A phenylalanine stands out on one helical face of Suppressor of tumorigenicity 7 protein, between an arginine-rich stretch and a run of leucine, valine and smaller residues. A 92-residue minibinder was modelled against this face and mutated step by step. Every structure and effect described here was predicted, and none came from a binding measurement.

Target sequence, possibly one domain of the protein: MDRCATAYILLAEEEATTIAEAEKLFKQALKAGDGCYRRSQQLQHHGSQYEAQHRRDTNVLVYIKRRLAMCARRLGRTREAVKMMRDVSFNLCLGTVAMHLT

Starting binder: SSSLQEAIETQIANIEALYEFLPDDDDDDDDDELFEELKEILKLLIAILKGLKKLEKEGKPFTKEDFREVIKNLVGDEESYKEVKAALDSLQ

Computed backbone of the complex, before any changes:
Amino acid sequence: MDRCATAYILLAEEEATTIAEAEKLFKQALKAGDGCYRRSQQLQHHGSQYEAQHRRDTNVLVYIKRRLAMCARRLGRTREAVKMMRDVSFNLCLGTVAMHLT
Amino acid sequence: SSSLQEAIETQIANIEALYEFLPDDDDDDDDDELFEELKEILKLLIAILKGLKKLEKEGKPFTKEDFREVIKNLVGDEESYKEVKAALDSLQ
């Protein structure tokens, strides 16, 4: 699990006092989590420990994007929130399963 | 394999969490059409993954073509099927 992404998630959940503040922190979490996801994606075929790390990084990224969609909806940006949820579902969730198919 | 089984179970849980984010049908939100469309997409994706989980548990081999056939049987709407298929193709 990316420690930088986890730190920003914790700050957003424990320290933010407004939805806009939480969204800002989740955006920082997203940047860190995307970096870890991309690094573990490049390494996943080098061994089972790297594959497991990539699964964890994927789940963290899905969580962050879910929290960002919740913030966007609460802030009145409903179309953005719907698009984010759809993109997560197709690109991360189904994409992860598809990588195991021939 | 246990790797595919774990991936399927994990992504079912992730999509179920996304689905639970959405408002109930009796909500007074003006954006109901957008959320109803998304709800249908998420329900479809969950059903597809549950179907794959069943095939994997039965030890039946399957491919991306088998996956596409499951999607066709579950969707009933060609536009939703095309969207799912395009997303899968873009990742492989």

The binder's first helix ran from the target's H100 and R55 toward M70 and R73, and its second from the target's T78 toward V97. The third met the target's L101, and the fourth covered that phenylalanine, F90. Each mutant was made from, and compared with, the best binder so far, called the parent sequence.

## Mutant 1: N14->Y + K64->H

With N14->Y + K64->H, the binder ranked worse. In helix 1, tyrosine kept the asparagine's hydrogen bond to target N59 and its contact with V62, and also reached C93. In helix 3, histidine stayed against target L101 and added a hydrogen bond to the backbone of A98. Binder S3 lost its hydrogen bond to target H100, but with contacts also gained, the decline had no clear explanation.

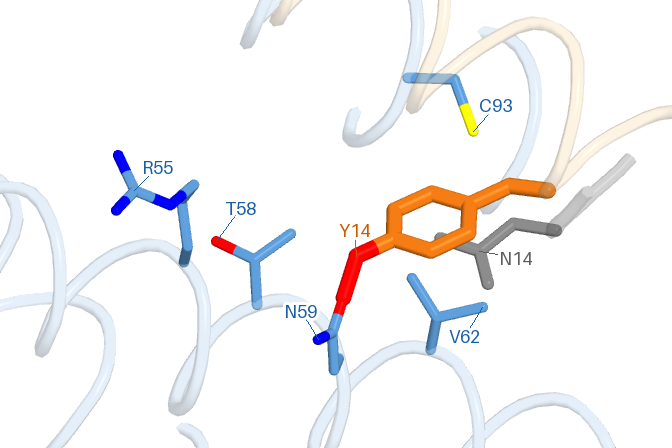
N14->Y, with the old side chain in gray, the new one in orange, and target residues including N59, V62 and C93 in blue. The close-ups each come from a single predicted structure, whose polar contacts are dashed; the discussion ignores those that don't recur across predictions.

## Mutant 2: S3->V + L88->I

S3->V + L88->I ranked about level with the parent sequence and was not kept. Valine, lacking a hydroxyl, gave up the serine's hydrogen bonds to target E51 and H100 at the start of helix 1. In helix 4, isoleucine lost the leucine's contact with target L94. These interactions appeared dispensable.

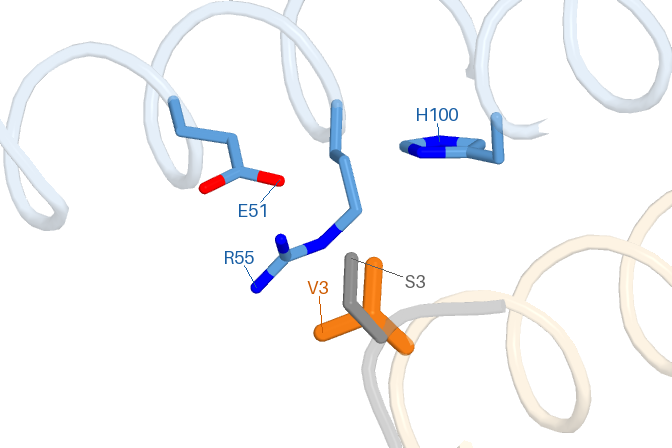
S3->V beside target E51, R55 and H100.

## Mutant 3: S3->E + P23->V

The pair S3->E + P23->V was expected to hurt. Glutamate placed a negative charge near target E51, formerly the serine's hydrogen-bond partner, while valine lost the loop proline's faint contact with target R73. The binder shifted, taking its L4 off target L101 and its I8 off target V97. Charge repulsion was a plausible cause, though the pair could not establish it.

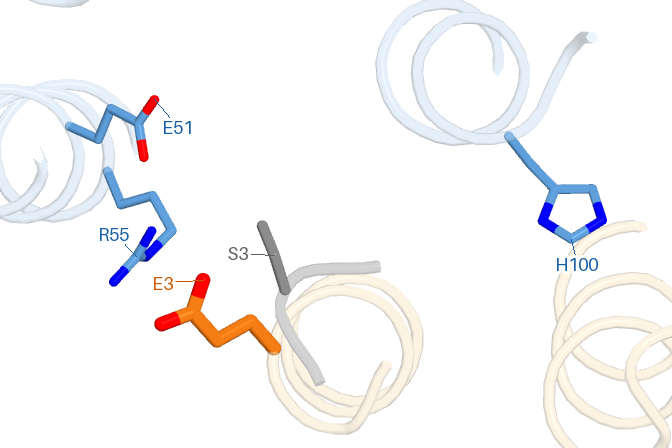
S3->E with target E51, R55 and H100.

## Mutant 4: Q11->S

Q11->S made no appreciable difference to the ranking. This helix 1 glutamine had lain against target C93, T96 and V97, whereas the shorter serine hydrogen-bonded to T96. The binder moved, gaining contacts with target M99 while its I8 traded target V97 for T96. Gains and losses may have cancelled, and the parent sequence stayed.

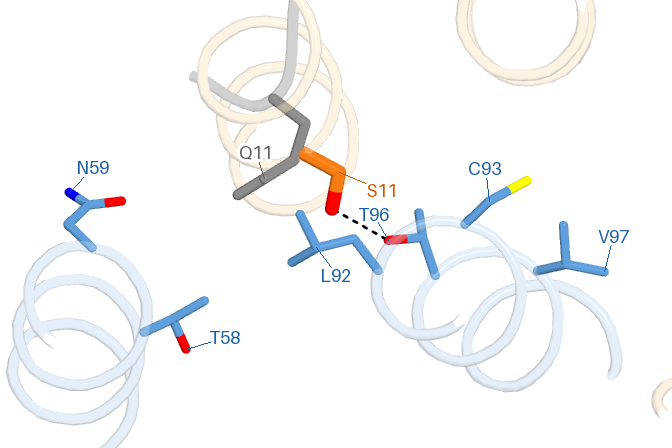
Q11->S among target residues including C93, T96 and V97.

## Mutant 5: L4->Y + L49->M

L4->Y + L49->M ranked far worse. In helix 1, L4 had rested on target H100 and L101, and in helix 2, L49 on target L94 and V97. The mutant could not be placed reliably, so its contacts were unknown. The patch may have suited leucine better than a bulky phenol or flexible methionine, but neither mutation could be singled out.

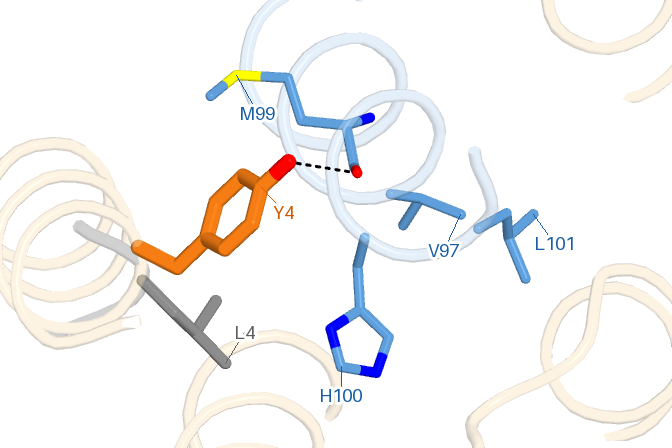
L4->Y with target V97, M99, H100 and L101.

## Mutant 6: E6->D + Q11->F

A much weaker binder was expected from E6->D + Q11->F. E6 had formed a salt bridge with target R55, and Q11 had fitted against target C93, T96 and V97. No dependable model of the new complex emerged. Aspartate may have been too short for the bridge, or phenylalanine too large for the space.

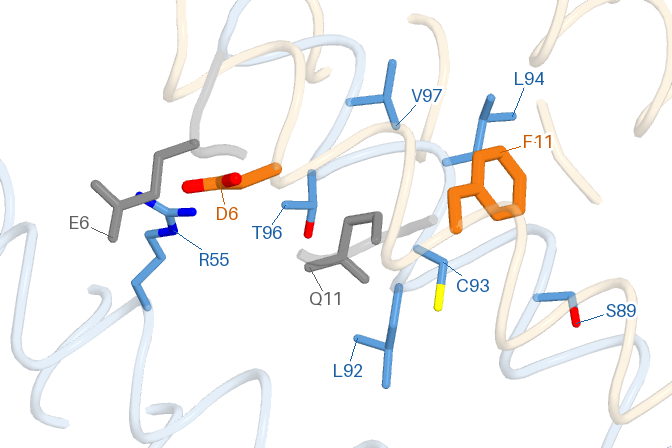
Q11->F and E6->D with target residues including R55, C93, T96 and V97.

## Mutant 7: Q11->I + F21->R

The mutant carrying Q11->I + F21->R ranked worse. Isoleucine met target L92 and T96 as the binder changed position. Late in helix 1, F21 had lain against target M70, R73 and M85, and arginine replaced that packing with a positive charge near target R66. Repulsion probably contributed, although the branched residue at position 11 may also have mattered.

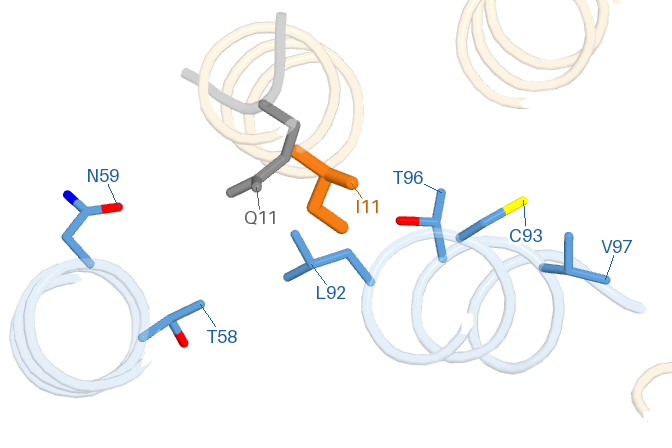
Q11->I near target L92, C93, T96 and V97.

## Mutant 8: S3->E

On its own, S3->E also ranked worse. The serine's hydrogen bonds to target E51 and H100 disappeared, and glutamate found no lasting partner. The binder again shifted, with its L4 and I8 leaving target L101 and V97. Since valine had been tolerated here, the likely problem was an acid near target E51 rather than the missing hydrogen bonds.

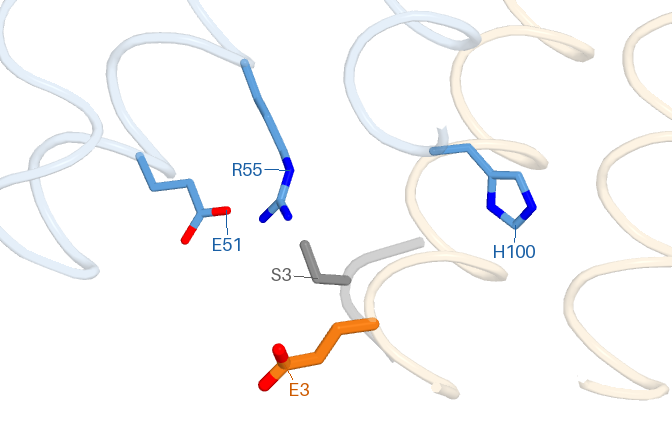
The single mutation S3->E near target E51, R55 and H100.

## Mutant 9: D31->G

D31->G was expected to weaken binding. Early in helix 2, the aspartate had both rested against target T78 and hydrogen-bonded to it, whereas glycine hardly reached it. The loss of this polar anchor was the simplest explanation, though glycine's flexibility may also have loosened the helix.

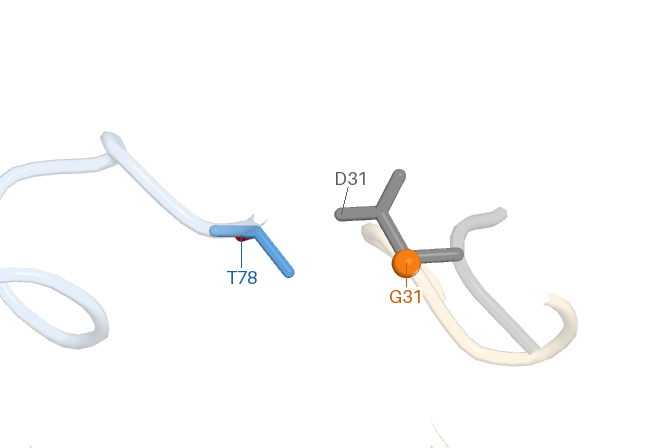
D31->G next to target T78.

## Mutant 10: K64->M + A87->F

K64->M + A87->F ranked better and became the parent sequence. In helix 4, alanine had touched only target F90, but phenylalanine spread across F90, N91, L94 and G95. In helix 3, methionine settled on target A98, where lysine had met L101. Binder F67 gained contact with target L94 as binder L45 and L49 lost it. Both mutations brought hydrophobic surface to a largely nonpolar patch, so either could have supplied the benefit.

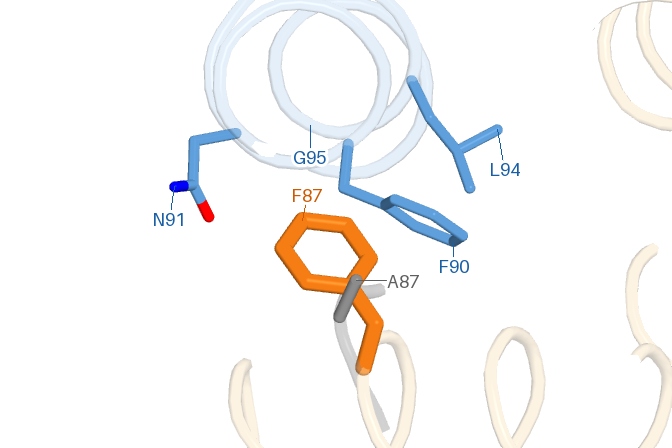
A87->F with target F90, N91, L94 and G95.

## Mutant 11: D28->E

The ranking was essentially unmoved by D28->E, which was not retained. Neither acid made lasting contact with the target from this binder loop, so a longer side chain of the same charge presumably had little to alter.

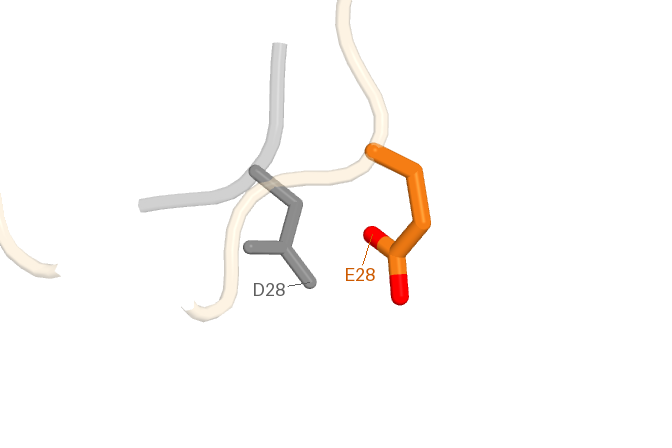
D28->E, with no target residue close enough to be drawn.

## Mutant 12: E6->D + F21->Q

E6->D + F21->Q was expected to hurt. The shorter aspartate lost the salt bridge to target R55. Glutamine kept the phenylalanine's contact with target M70 and added a hydrogen bond to R66, while binder I8 and Q11 came away from target V97. The new bond apparently did not repay the loss of the bridge, the aromatic ring, or both.

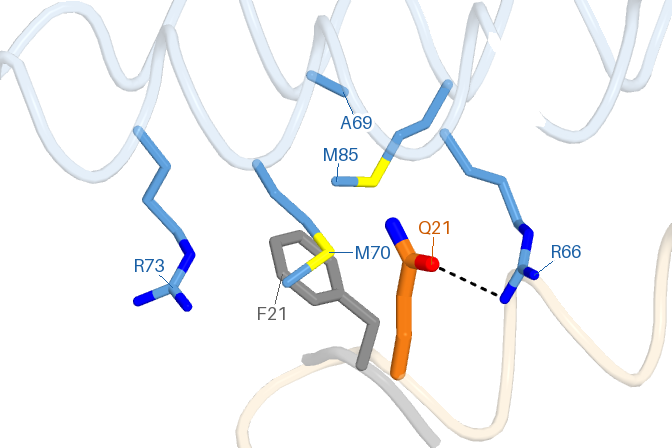
F21->Q among target residues including R66, M70, R73 and M85.

## Mutant 13: L34->E + F67->M

A stronger binder was expected from L34->E + F67->M, and both mutations were carried forward. In helix 2, leucine had merely leaned on target R79, whereas glutamate formed a salt bridge with it. In helix 3, methionine preserved the phenylalanine's contacts with target L94, A98 and L101. Charge pairing offered the more visible explanation, but a better fit by the flexible methionine could not be excluded.

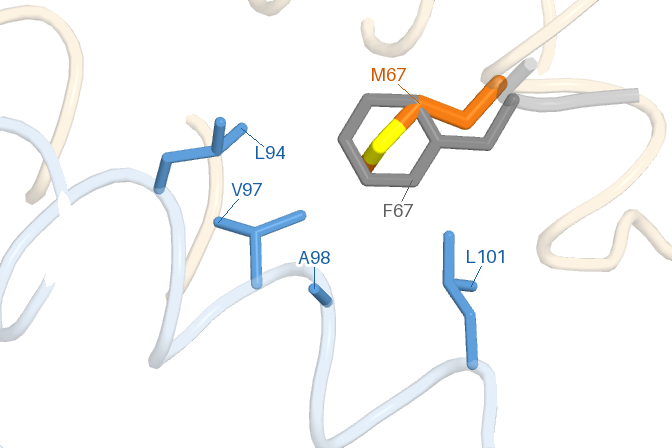
F67->M with target L94, V97, A98 and L101.

## Mutant 14: L4->H

L4->H ranked far worse than the parent sequence. Leucine had spanned target H100 and L101, but the more polar histidine held only H100. The binder was displaced, and its I8 and Q11 lost target V97. Together with the earlier tyrosine mutant, this suggested that an aliphatic side chain here helped keep helix 1 in register.

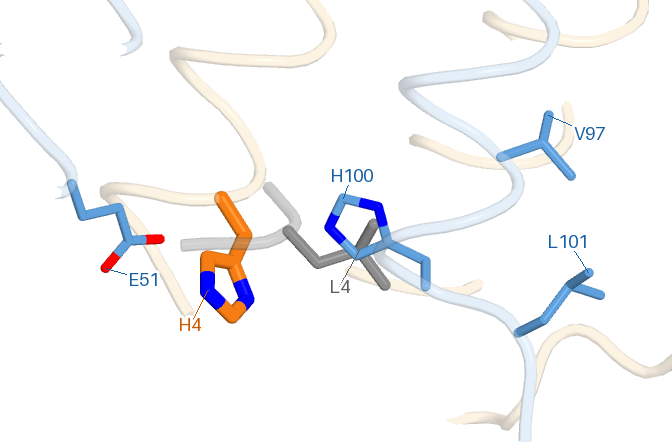
L4->H beside target E51, V97, H100 and L101.

## Mutant 15: F35->Q

F35->Q was expected neither to help nor to hurt, and was left behind. The helix 2 ring had contacted target R73, T78 and V82. Glutamine stayed on T78 and hydrogen-bonded to R73, so this partly polar spot seemed to accept a hydrogen bond in exchange for some packing.

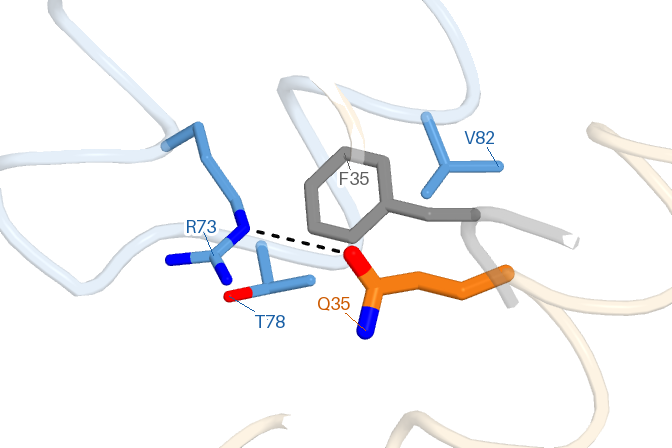
F35->Q with target R73, T78 and V82.

## Mutant 16: Q11->S

Made again in the current parent sequence, Q11->S ranked better and was kept. Glutamine had lain against target C93 and V97. Serine stayed against C93 and hydrogen-bonded to its backbone, while binder I15 gained contact with target S89. In the starting binder, the same mutation had bonded to target T96 and moved the complex without benefit. The intervening mutations may have held the helix where a short hydroxyl side chain could be useful.

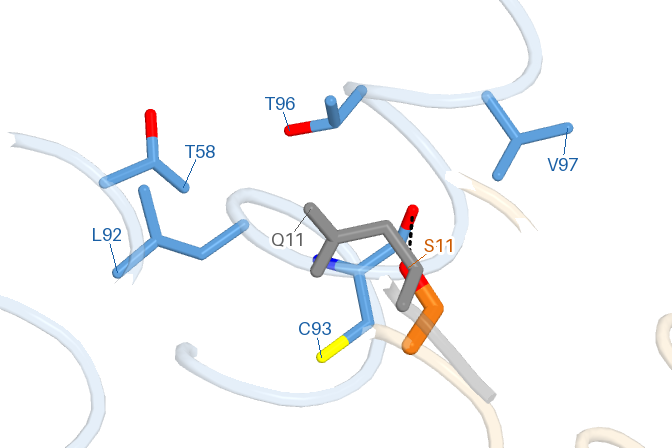
Q11->S near target L92, C93, T96 and V97.

## Mutant 17: S3->F + P23->V

S3->F + P23->V ranked about the same, leaving the parent sequence in place. Serine by now only grazed the target, while phenylalanine lay against its R55 and H100. Valine lost the loop proline's contact with target R73. The two effects may have offset each other, or both may have been small.

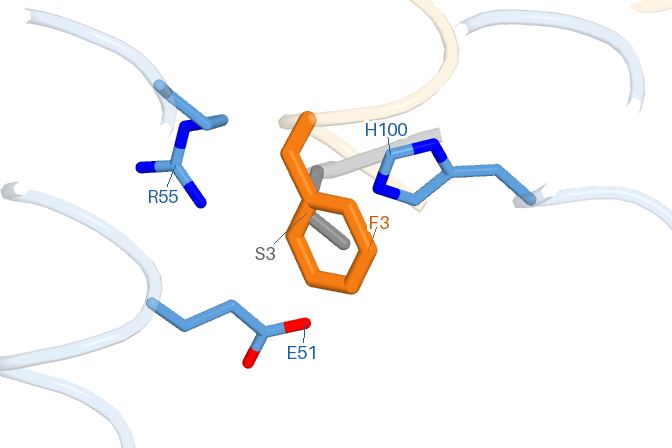
S3->F with target E51, R55 and H100.

## Mutant 18: T10->N + L42->H

T10->N + L42->H was expected to be a weaker binder. Both original residues had made only glancing contact. In helix 1, asparagine met target R55 and hydrogen-bonded to N59, and in helix 2, histidine hydrogen-bonded to target S89. However, binder I15 lost target S89 and binder L45 lost target F90. The added polar groups may have cost more in desolvation and disturbed packing than their bonds returned.

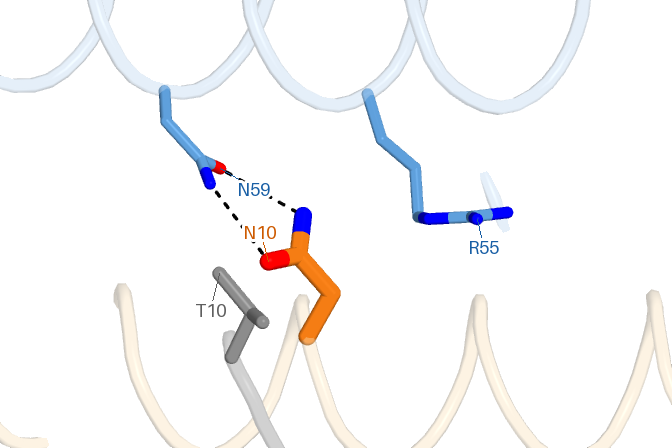
T10->N beside target R55 and N59.

## The resulting design

The best design was mutant 16, which carried Q11->S + L34->E + K64->M + F67->M + A87->F. It ranked far better than the starting binder, and its interface was predicted with confidence.

Final binder: SSSLQEAIETSIANIEALYEFLPDDDDDDDDDEEFEELKEILKLLIAILKGLKKLEKEGKPFTMEDMREVIKNLVGDEESYKEVKAFLDSLQ

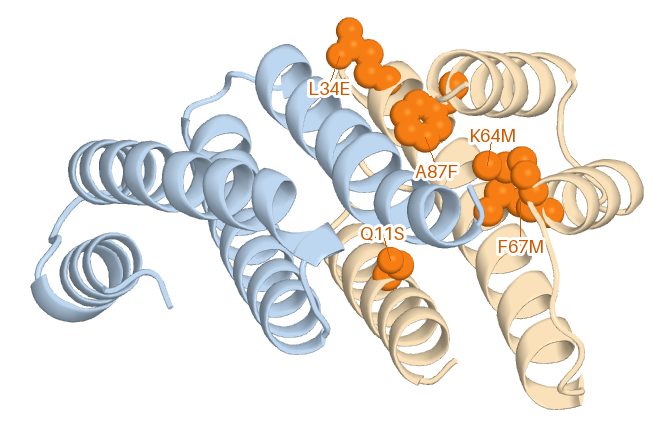
The whole final complex, with the target in pale blue, the binder in pale orange, and side chains that differ from the start as orange spheres.

## What the target wanted

The predictions favored hydrophobic cover along the target's stretch from F90 to L101. Binder F87 lay over target F90 and L94, with M64 and M67 around target A98, although each arrived in a pair and none was tested alone. Binder L4 on target H100 and L101 was the clearest requirement, and nearby I8 and L49 covered target V97. Binder L18, F21 and L38 formed another nonpolar cluster around target M85.

Polar residues were favored where charge and reach matched a partner. Binder glutamates 6, 34 and 83 paired with target R55, R79 and R86, respectively, and binder D31 bonded to target T78. A serine at binder position 11 reached the backbone of target C93, but helped only in the later background. Binder positions 3, 28 and 35 allowed some variation.

The predictions argued against an acid at binder position 3, a polar ring at 4 and glycine at 31. Less certainly, because the mutations came in pairs, they disfavored shortening binder E6, putting a bulky hydrophobic residue at 11, or making position 21 polar or positive. Extra hydrogen bonds did not reliably help, and no mutant that pulled binder I8 off target V97 ranked better. The favored designs improved their fit while leaving helix 1 seated.